A greasy surface is easy to cover and hard to grip. This target offers a binder greasy helix faces, the exposed edge of a strand, and charged side chains scattered around both. The binder has to bury oil against oil without leaving a charge stranded. The target is a cell surface protein from Clostridioides difficile, and the sequence shown may be one domain of it. The binder is a 94-residue minibinder.

Target sequence: MVGVSPVPVYAIGGESTLSDYIVSRYRATRIGGVDRYQTNKNVIEKFYNGAKEFYITSGDDLVYALVASPLAKNAPVVLVSNKSDKSILSGASKVTAIGISDKSIIEQCLDAVKK

Starting binder sequence: SSVRVAVERDGDDPVVLEILSDPRDRDLARAIRRRFRRRPSVEVFREILREFGLEFSPERFAASSASALRAASDPDGGAILVRDPNGFSFEIFR

A model of the two together, with the target as the first chain:
Amino acid sequence: MVGVSPVPVYAIGGESTLSDYIVSRYRATRIGGVDRYQTNKNVIEKFYNGAKEFYITSGDDLVYALVASPLAKNAPVVLVSNKSDKSILSGASKVTAIGISDKSIIEQCLDAVKK
Amino acid sequence: SSVRVAVERDGDDPVVLEILSDPRDRDLARAIRRRFRRRPSVEVFREILREFGLEFSPERFAASSASALRAASDPDGGAILVRDPNGFSFEIFR
């Protein structure tokens, strides 16, 4: 059996679905928030700080975030919905939408990019 | 196929918004819905990607789809990602 991992361990998710007991048992650092959008933002801030290129996928149908995984080389995947905060897209040089057909969401992302 | 939209803003460099509408992505989504959601594990996901000729990257899986693990897995489970010095990572579902 291998003992403690020599690399950082991260527990992705909030307390409501990933208890402090589990996080402590694996000696992990929690990255999570009150919902999937906050968790997504915290992951991006931790691993992709300063990113200028983004992929966007639906926060309402998360299968496309998994679809984006093999495609999103060196760029974070941002979860978006009609009501989500899209301010992370401000200052982007390129945004790639995967699995999003809702015109309102696309327009909101375009508006966020312009700011 | 794709649709590209150039977005003008202050300064000289426009922002490109690219919308991907590839049937391959829909097929992959379908496979994930059928197989990964029933048994959400890294091994199942790797098998699906291999069948589509796509490379599995533990780093991209962990970083780009962290919130998706909660939606693709049992809501009571959650995910724990471990990253070692060689870039490997794994999920632990409960």
């Amino acid at each position: 059996m291998v003992g403690v991992s020599p690399v950082p361990v991260y527990a992705i998710g909030g307390e409501s679905t990933l208890s402090d007991y589990i996080v402590s048992r694996y000696r992990a650092t929690r990255i999570g928030g009150v919902d999937r959008y906050q968790t997504n933002k915290n992951v991006i801030e931790k691993f992709y700080n300063g990113a200028k290129e983004f992929y966007i996928t639906s926060g309402d149908d998360l299968v496309y975030a998994l679809v984006a995984s093999p495609l999103a080389k060196n760029a974070p995947v941002v979860l978006v919905s009609n009501k989500s905060d899209k301010s992370i897209l401000s200052g982007a040089s390129k945004v790639t939408a995967i699995g999003i057909s809702d015109k309102s969401i696309i327009e909101q992302c375009l508006d966020a990019v312009k700011k | 196929s794709s649709v590209r939209v150039a977005v003008e803003r202050d300064g000289d460099d426009p922002v490109v918004l690219e919308i991907l509408s590839d049937p391959r992505d829909r097929d992959l989504a379908r496979a994930i819905r059928r197989r990964f959601r029933r048994r959400p594990s890294v091994e199942v996901f790797r098998e699906i990607l291999r069948e589509f000729g796509l490379e599995f990257s533990p780093e991209r899986f962990a970083a780009s789809s962290a919130s998706a693990l909660r939606a693709a897995s049992d809501p009571d489970g959650g995910a724990i990602l471990v990253r070692d010095p060689n870039g490997f990572s794994f999920e632990i579902f409960r």

Every structure and every binding outcome here was computed by a structure prediction model; nothing was measured.

In the starting model, the binder's second strand lay along the target's edge strand, sharing backbone hydrogen bonds with target Ser93, Val95 and Ala97. The binder's first helix covered target Val63, Leu66 and Val67, and its Arg33 formed a salt bridge with target Asp61. Its third helix ran past target Leu62 and Leu66. This design was the first reference, and each variant below was judged against the best design so far.

The opening variant combined D25E+I32T+D76N. Given these replacements, it was expected to about equal the reference in binding the target, so the reference stayed. On the first helix, Asp25 had packed on target Val67; Glu25 reached target Tyr64, Leu71 and Ile98, and its side chain hydrogen-bonded to the backbone of Gly99. Thr32 kept target Val63 but lost Leu66 and Val67, which Ile32 had covered. Residue 76, in a loop, made only marginal contact either way. Gains at 25 may have offset losses at 32, though the trio can't be separated.

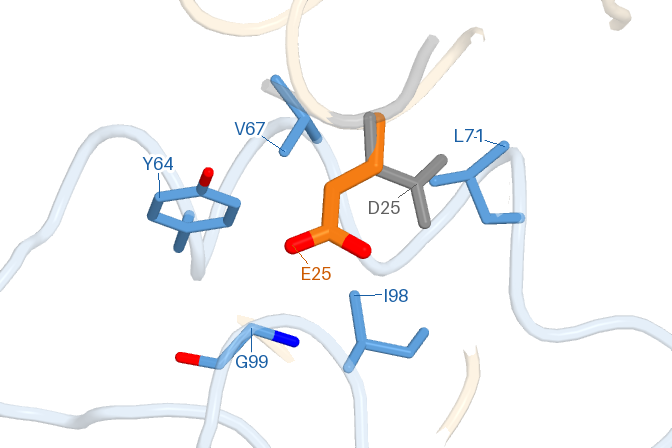
D25E in close-up, with the old side chain in gray, the new one in orange and target Tyr64, Val67, Leu71, Ile98 and Gly99 in blue. These views use one predicted model apiece and draw its polar contacts as dashes; some don't hold up in repeat predictions, and the text doesn't count them.

Next came A72M+V82R. The binder bearing this pair outperformed the reference in the predictions, and both replacements were carried forward. Ala72, on the third helix, had only grazed target Leu66; Met72 packed on Leu62, Val63 and Leu66. On the third strand, Val82 had made slight contact with target Pro8 and Val9, while Arg82 packed on Val9 and Tyr26. Longer side chains probably helped by covering more surface, but the pair was tested together.

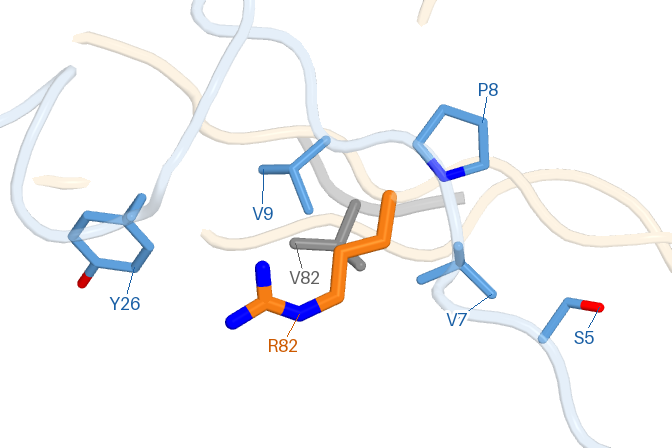
V82R in close-up, with target Ser5, Val7, Pro8, Val9 and Tyr26.

The following variant, V16E+M72A, put a charge on the second strand and returned residue 72 to alanine. With both in place, the target was predicted to be engaged about as well as by the reference, which stayed unchanged. Glu16 kept the backbone hydrogen bonds to target Ser93 and Val95 and added packing on Lys94, an oppositely charged neighbor. Ala72 gave up Met72's contacts with target Leu62 and Val63. One change may have paid for the other.

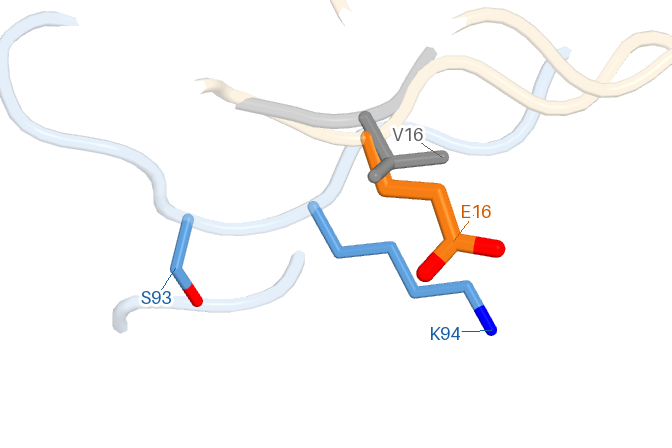
V16E in close-up, with target Ser93 and Lys94.

Then L28I+I32V+L49P altered three greasy helix positions. After these replacements, the binder was predicted to bind far more loosely, and the reference stayed. Leu28 had packed on target Val67, Ile32 on Val63 and Leu66, and Leu49 on Pro70. The model could not settle on a placement for the variant, so its new contacts can't be read. Proline commonly disrupts helices, which makes L49P a plausible culprit, but the other two changes came with it.

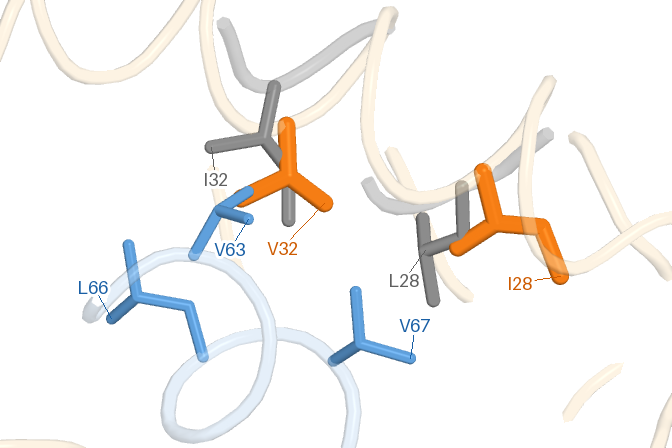
I32V and L28I in close-up, with target Val63, Leu66 and Val67.

R33F+R60W+R70Y removed three arginines at once. Given these replacements, the variant was expected to fall short of the reference, which was kept. Arg33 had bridged to target Asp61; Phe33 still packed on Val63 but could not pair with that charge. On the third helix, Trp60 kept target Lys73 but lost Ser69 and Ala72, and Tyr70 lost Arg70's hydrogen bond to Thr17. The whole binder also shifted. Losing positive charge beside Asp61 may have contributed.

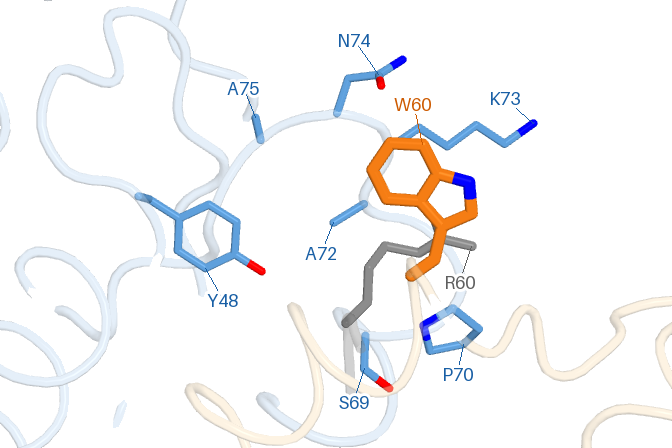
R60W in close-up, with target Tyr48, Ser69, Pro70, Ala72, Lys73, Asn74 and Ala75.

V7W+R26M+F45L was tried next. The binder bearing these three underperformed the reference in the predictions, and none was kept. Val7, on the first strand, had packed on target Leu110, Val113 and Lys114; the much larger Trp7 held only Leu110. Residue 26 made slight contact with target Tyr64 before and after. On the second helix, Phe45 had packed on target Leu66, and Leu45 made no steady contact. The smaller, non-aromatic side chain may simply have offered too little surface.

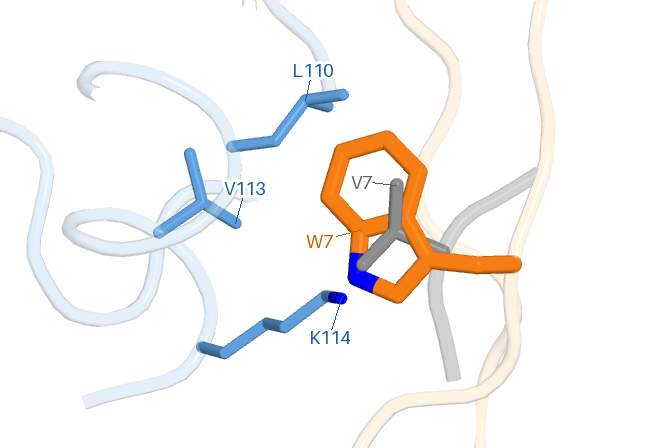
V7W in close-up, with target Leu110, Val113 and Lys114.

In R33D+F61L, one replacement reversed a charge and the other trimmed an aromatic ring. With both in place, the target was predicted to be engaged worse than by the reference, which stayed. Asp33 still packed on target Val63, but the salt bridge to Asp61 was gone. Phe61, on the third helix, had packed on target Leu66; Leu61 only brushed Leu66 and Ser69. Placing a negative charge near target Asp61 probably hurt, though F61L may share the blame.

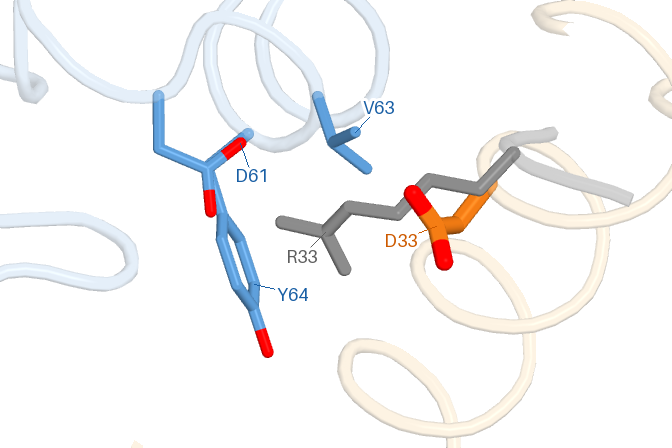
R33D in close-up, with target Asp61, Val63 and Tyr64.

D25H+F45Y+A71Q touched all three helices. After these replacements, the binder was predicted to bind more tightly, and the variant became the new reference. His25 packed on target Leu71 in place of Val67. Tyr45 kept Phe45's packing on target Leu66 and added a side-chain hydrogen bond to that residue's backbone. Gln71 packed on target Leu62, as Ala71 had. Tyrosine's mix of ring and hydroxyl suits a greasy spot with a polar backbone nearby, a likely but unisolated reason for the gain.

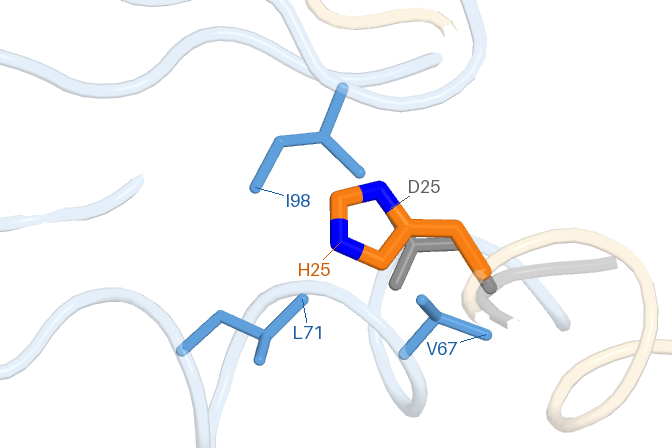
D25H in close-up, with target Val67, Leu71 and Ile98.

A29I+L49Y+F93M followed. Given these replacements, the variant was expected to fall far short of the reference, which stayed. Yet the local contacts looked healthy. Ile29 packed on target Val63, Tyr64 and Val67, where Ala29 had only Tyr64. Tyr49 kept target Pro70 and gained a side-chain hydrogen bond to the backbone of Leu66. Met93, on the fourth strand, held Phe93's contacts with target Leu18, Ile22 and Tyr26. A few contacts elsewhere were lost, including Val7 with target Lys114, but they don't explain so large a drop.

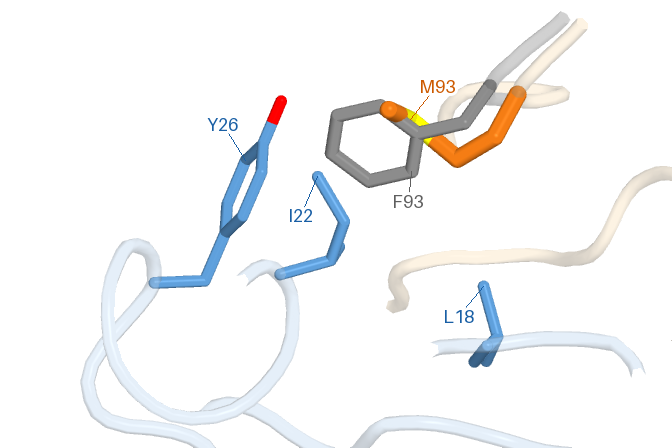
F93M in close-up, with target Leu18, Ile22 and Tyr26.

With L20F+L28H+R83S, the changes fell on two strands and a helix. The binder bearing them underperformed the reference by a wide margin in the predictions, and none was kept. Phe20 kept Leu20's packing on target Thr96 and Ile98 and its backbone hydrogen bond with Ala97. His28 still packed on target Val67, and Ser83 kept the backbone hydrogen bond with Pro8. The contacts again leave the result unexplained.

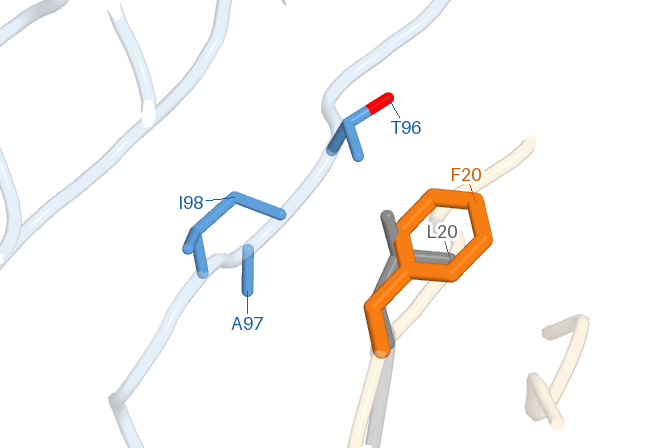
L20F in close-up, with target Thr96, Ala97 and Ile98.

V15I+Y45L+A63G came next. With these in place, the target was predicted to be engaged worse than by the reference, which stayed. Ile15, on the second strand, kept target Ser93 and Val113 but lost Val15's contact with Ala92. Leu45 lost both Tyr45's packing on target Leu66 and its hydrogen bond there. Gly63, on the third helix, no longer packed firmly on target Val43. The loss of the aromatic ring at 45 is a reasonable suspect, since leucine had lost the same contact before.

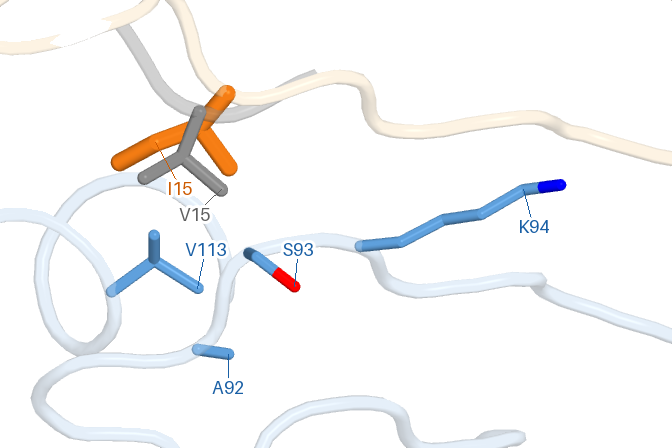
V15I in close-up, with target Ala92, Ser93, Lys94 and Val113.

L17M+L49V+F88M swapped greasy residues for other greasy ones. After these replacements, the binder was predicted to bind about as before, and the reference was retained. Met17, on the second strand, kept Leu17's packing on target Val95 and Leu110 and added Ile106. Val49 held on to target Pro70. Residue 88, on the fourth strand, had no steady target contact in either form. Similar polarity probably made these exchanges tolerable.

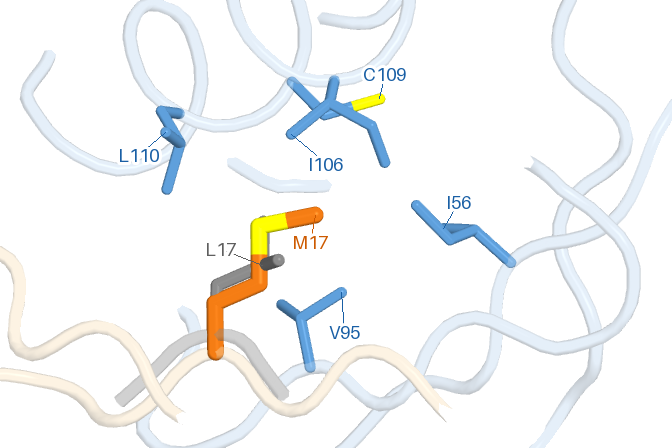
L17M in close-up, with target Ile56, Val95, Ile106, Cys109 and Leu110.

I32W+L49N+L81F changed two helices and a strand. Given these replacements, the variant was expected to fall far short of the reference, which stayed. Trp32 kept target Val63 and Leu66, and Asn49 kept Pro70. Phe81, on the third strand, kept its backbone hydrogen bond with target Tyr10 but traded Phe47 for Ile12. Meanwhile, the unchanged Tyr45 lost its contacts with target Leu66. Tryptophan's bulk may have disturbed the neighboring packing, though the trio leaves that open.

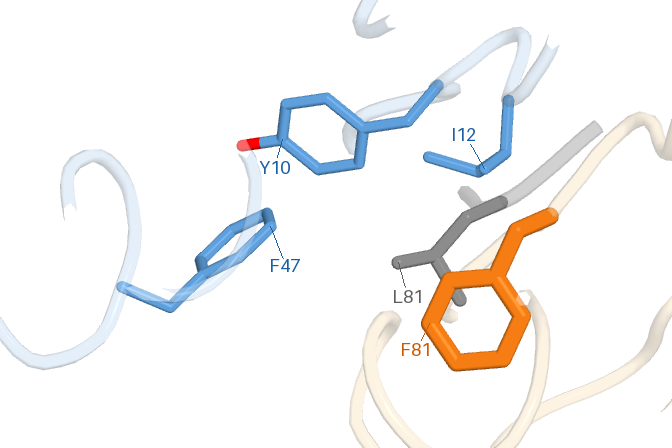
L81F in close-up, with target Tyr10, Ile12 and Phe47.

E8K+I32S+R33Y altered a loop and the first helix. The binder bearing these three underperformed the reference by a wide margin in the predictions, so none was carried forward. Glu8 had barely met target Lys114, Ile32 had packed on Val63 and Leu66, and Arg33 had bridged to Asp61. No reliable placement emerged for the variant, so its contacts are unknown. Swapping a greasy residue for polar serine and removing a paired charge could both have weakened the helix's hold.

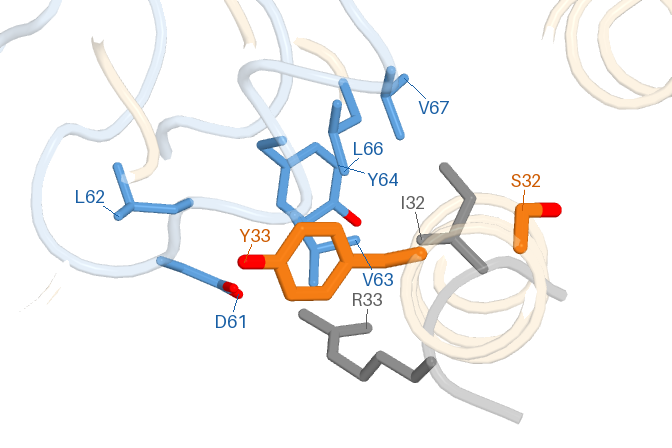
R33Y and I32S in close-up, laid onto the earlier design's pose, with target Asp61, Leu62, Val63, Tyr64, Leu66 and Val67.

V7I+I19V exchanged one branched aliphatic residue for another at two strand positions. With both in place, the target was predicted to be engaged about as well as by the reference, which stayed. Ile7 kept target Leu110 but lost Val113 and Lys114. Val19, on the second strand, kept target Ala97 but lost Ile106. The shared greasy character may have limited the cost of those losses.

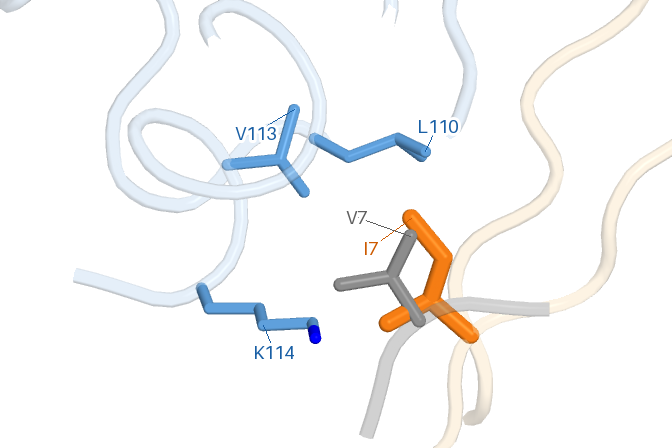
V7I in close-up, with target Leu110, Val113 and Lys114.

V16E+S65T+S67F brought Glu16 back with two new partners on the third helix. After these replacements, the binder was predicted to bind more tightly, and all three were adopted. Glu16 made backbone hydrogen bonds with target Ser93 and Val95, where Val16 had kept only Val95. Thr65 packed on target Ala65, Ser69 and Val77 and hydrogen-bonded to Ser69. Ser67 had made no steady contact; Phe67 packed on target Ile12, Arg36 and Thr39. That new aromatic surface probably helped, but its share can't be isolated.

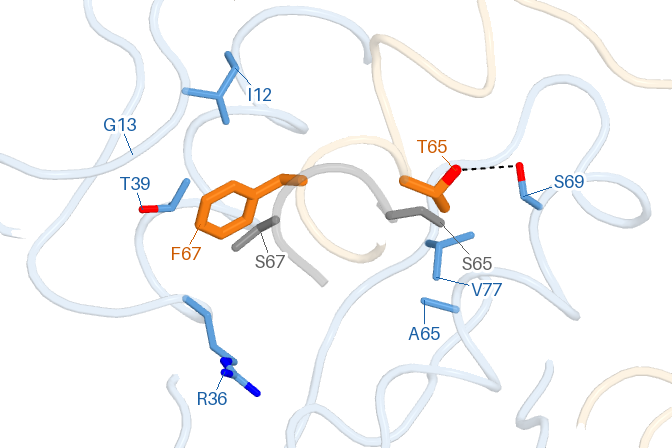
S65T and S67F in close-up, with target Ile12, Gly13, Arg36, Thr39, Ala65, Ser69 and Val77.

That variant was the overall best, predicted to bind far better than the starting design. It carried D25H, F45Y, A71Q, A72M, V82R, V16E, S65T and S67F.

Final binder sequence: SSVRVAVERDGDDPVELEILSDPRHRDLARAIRRRFRRRPSVEVYREILREFGLEFSPERFAASTAFALRQMSDPDGGAILRRDPNGFSFEIFR

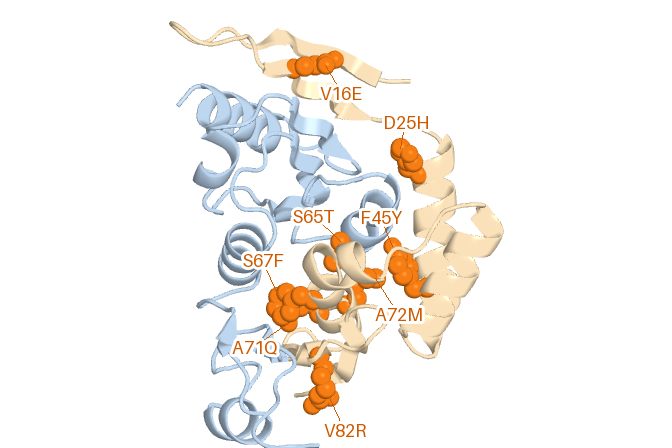
The whole final complex, with the target in pale blue, the binder in pale orange and the side chains that differ from the start as orange spheres.

What does this target want from a binder? The predictions favor a second strand that keeps its backbone pairing with target Ser93, Val95 and Ala97, with greasy side chains at 15, 17, 19 and 20. Leucine and methionine looked interchangeable at 17. Glutamate was accepted at 16, near target Lys94.

On the first helix, they favor arginine at 33, facing target Asp61: phenylalanine, aspartate and tyrosine there all appeared in weaker variants, always with other changes. Isoleucine at 32 is the safer choice. Threonine was tolerated in one combination, while valine, tryptophan and serine each sat in much weaker ones.

At 45, an aromatic residue is favored over leucine, which twice lost target Leu66. At 49, leucine or valine looks safer than proline, tyrosine or asparagine, although each of those three came with other edits. On the third helix, methionine at 72 and phenylalanine at 67 add greasy cover, and threonine at 65 suits the spot by target Ser69. Arginine at 82 can lie along target Val9 and Tyr26.

The things to avoid are a negative charge beside target Asp61, a proline in the second helix, and the assumption that preserved contacts guarantee preserved binding. Two variants predicted to be much weaker kept most of theirs.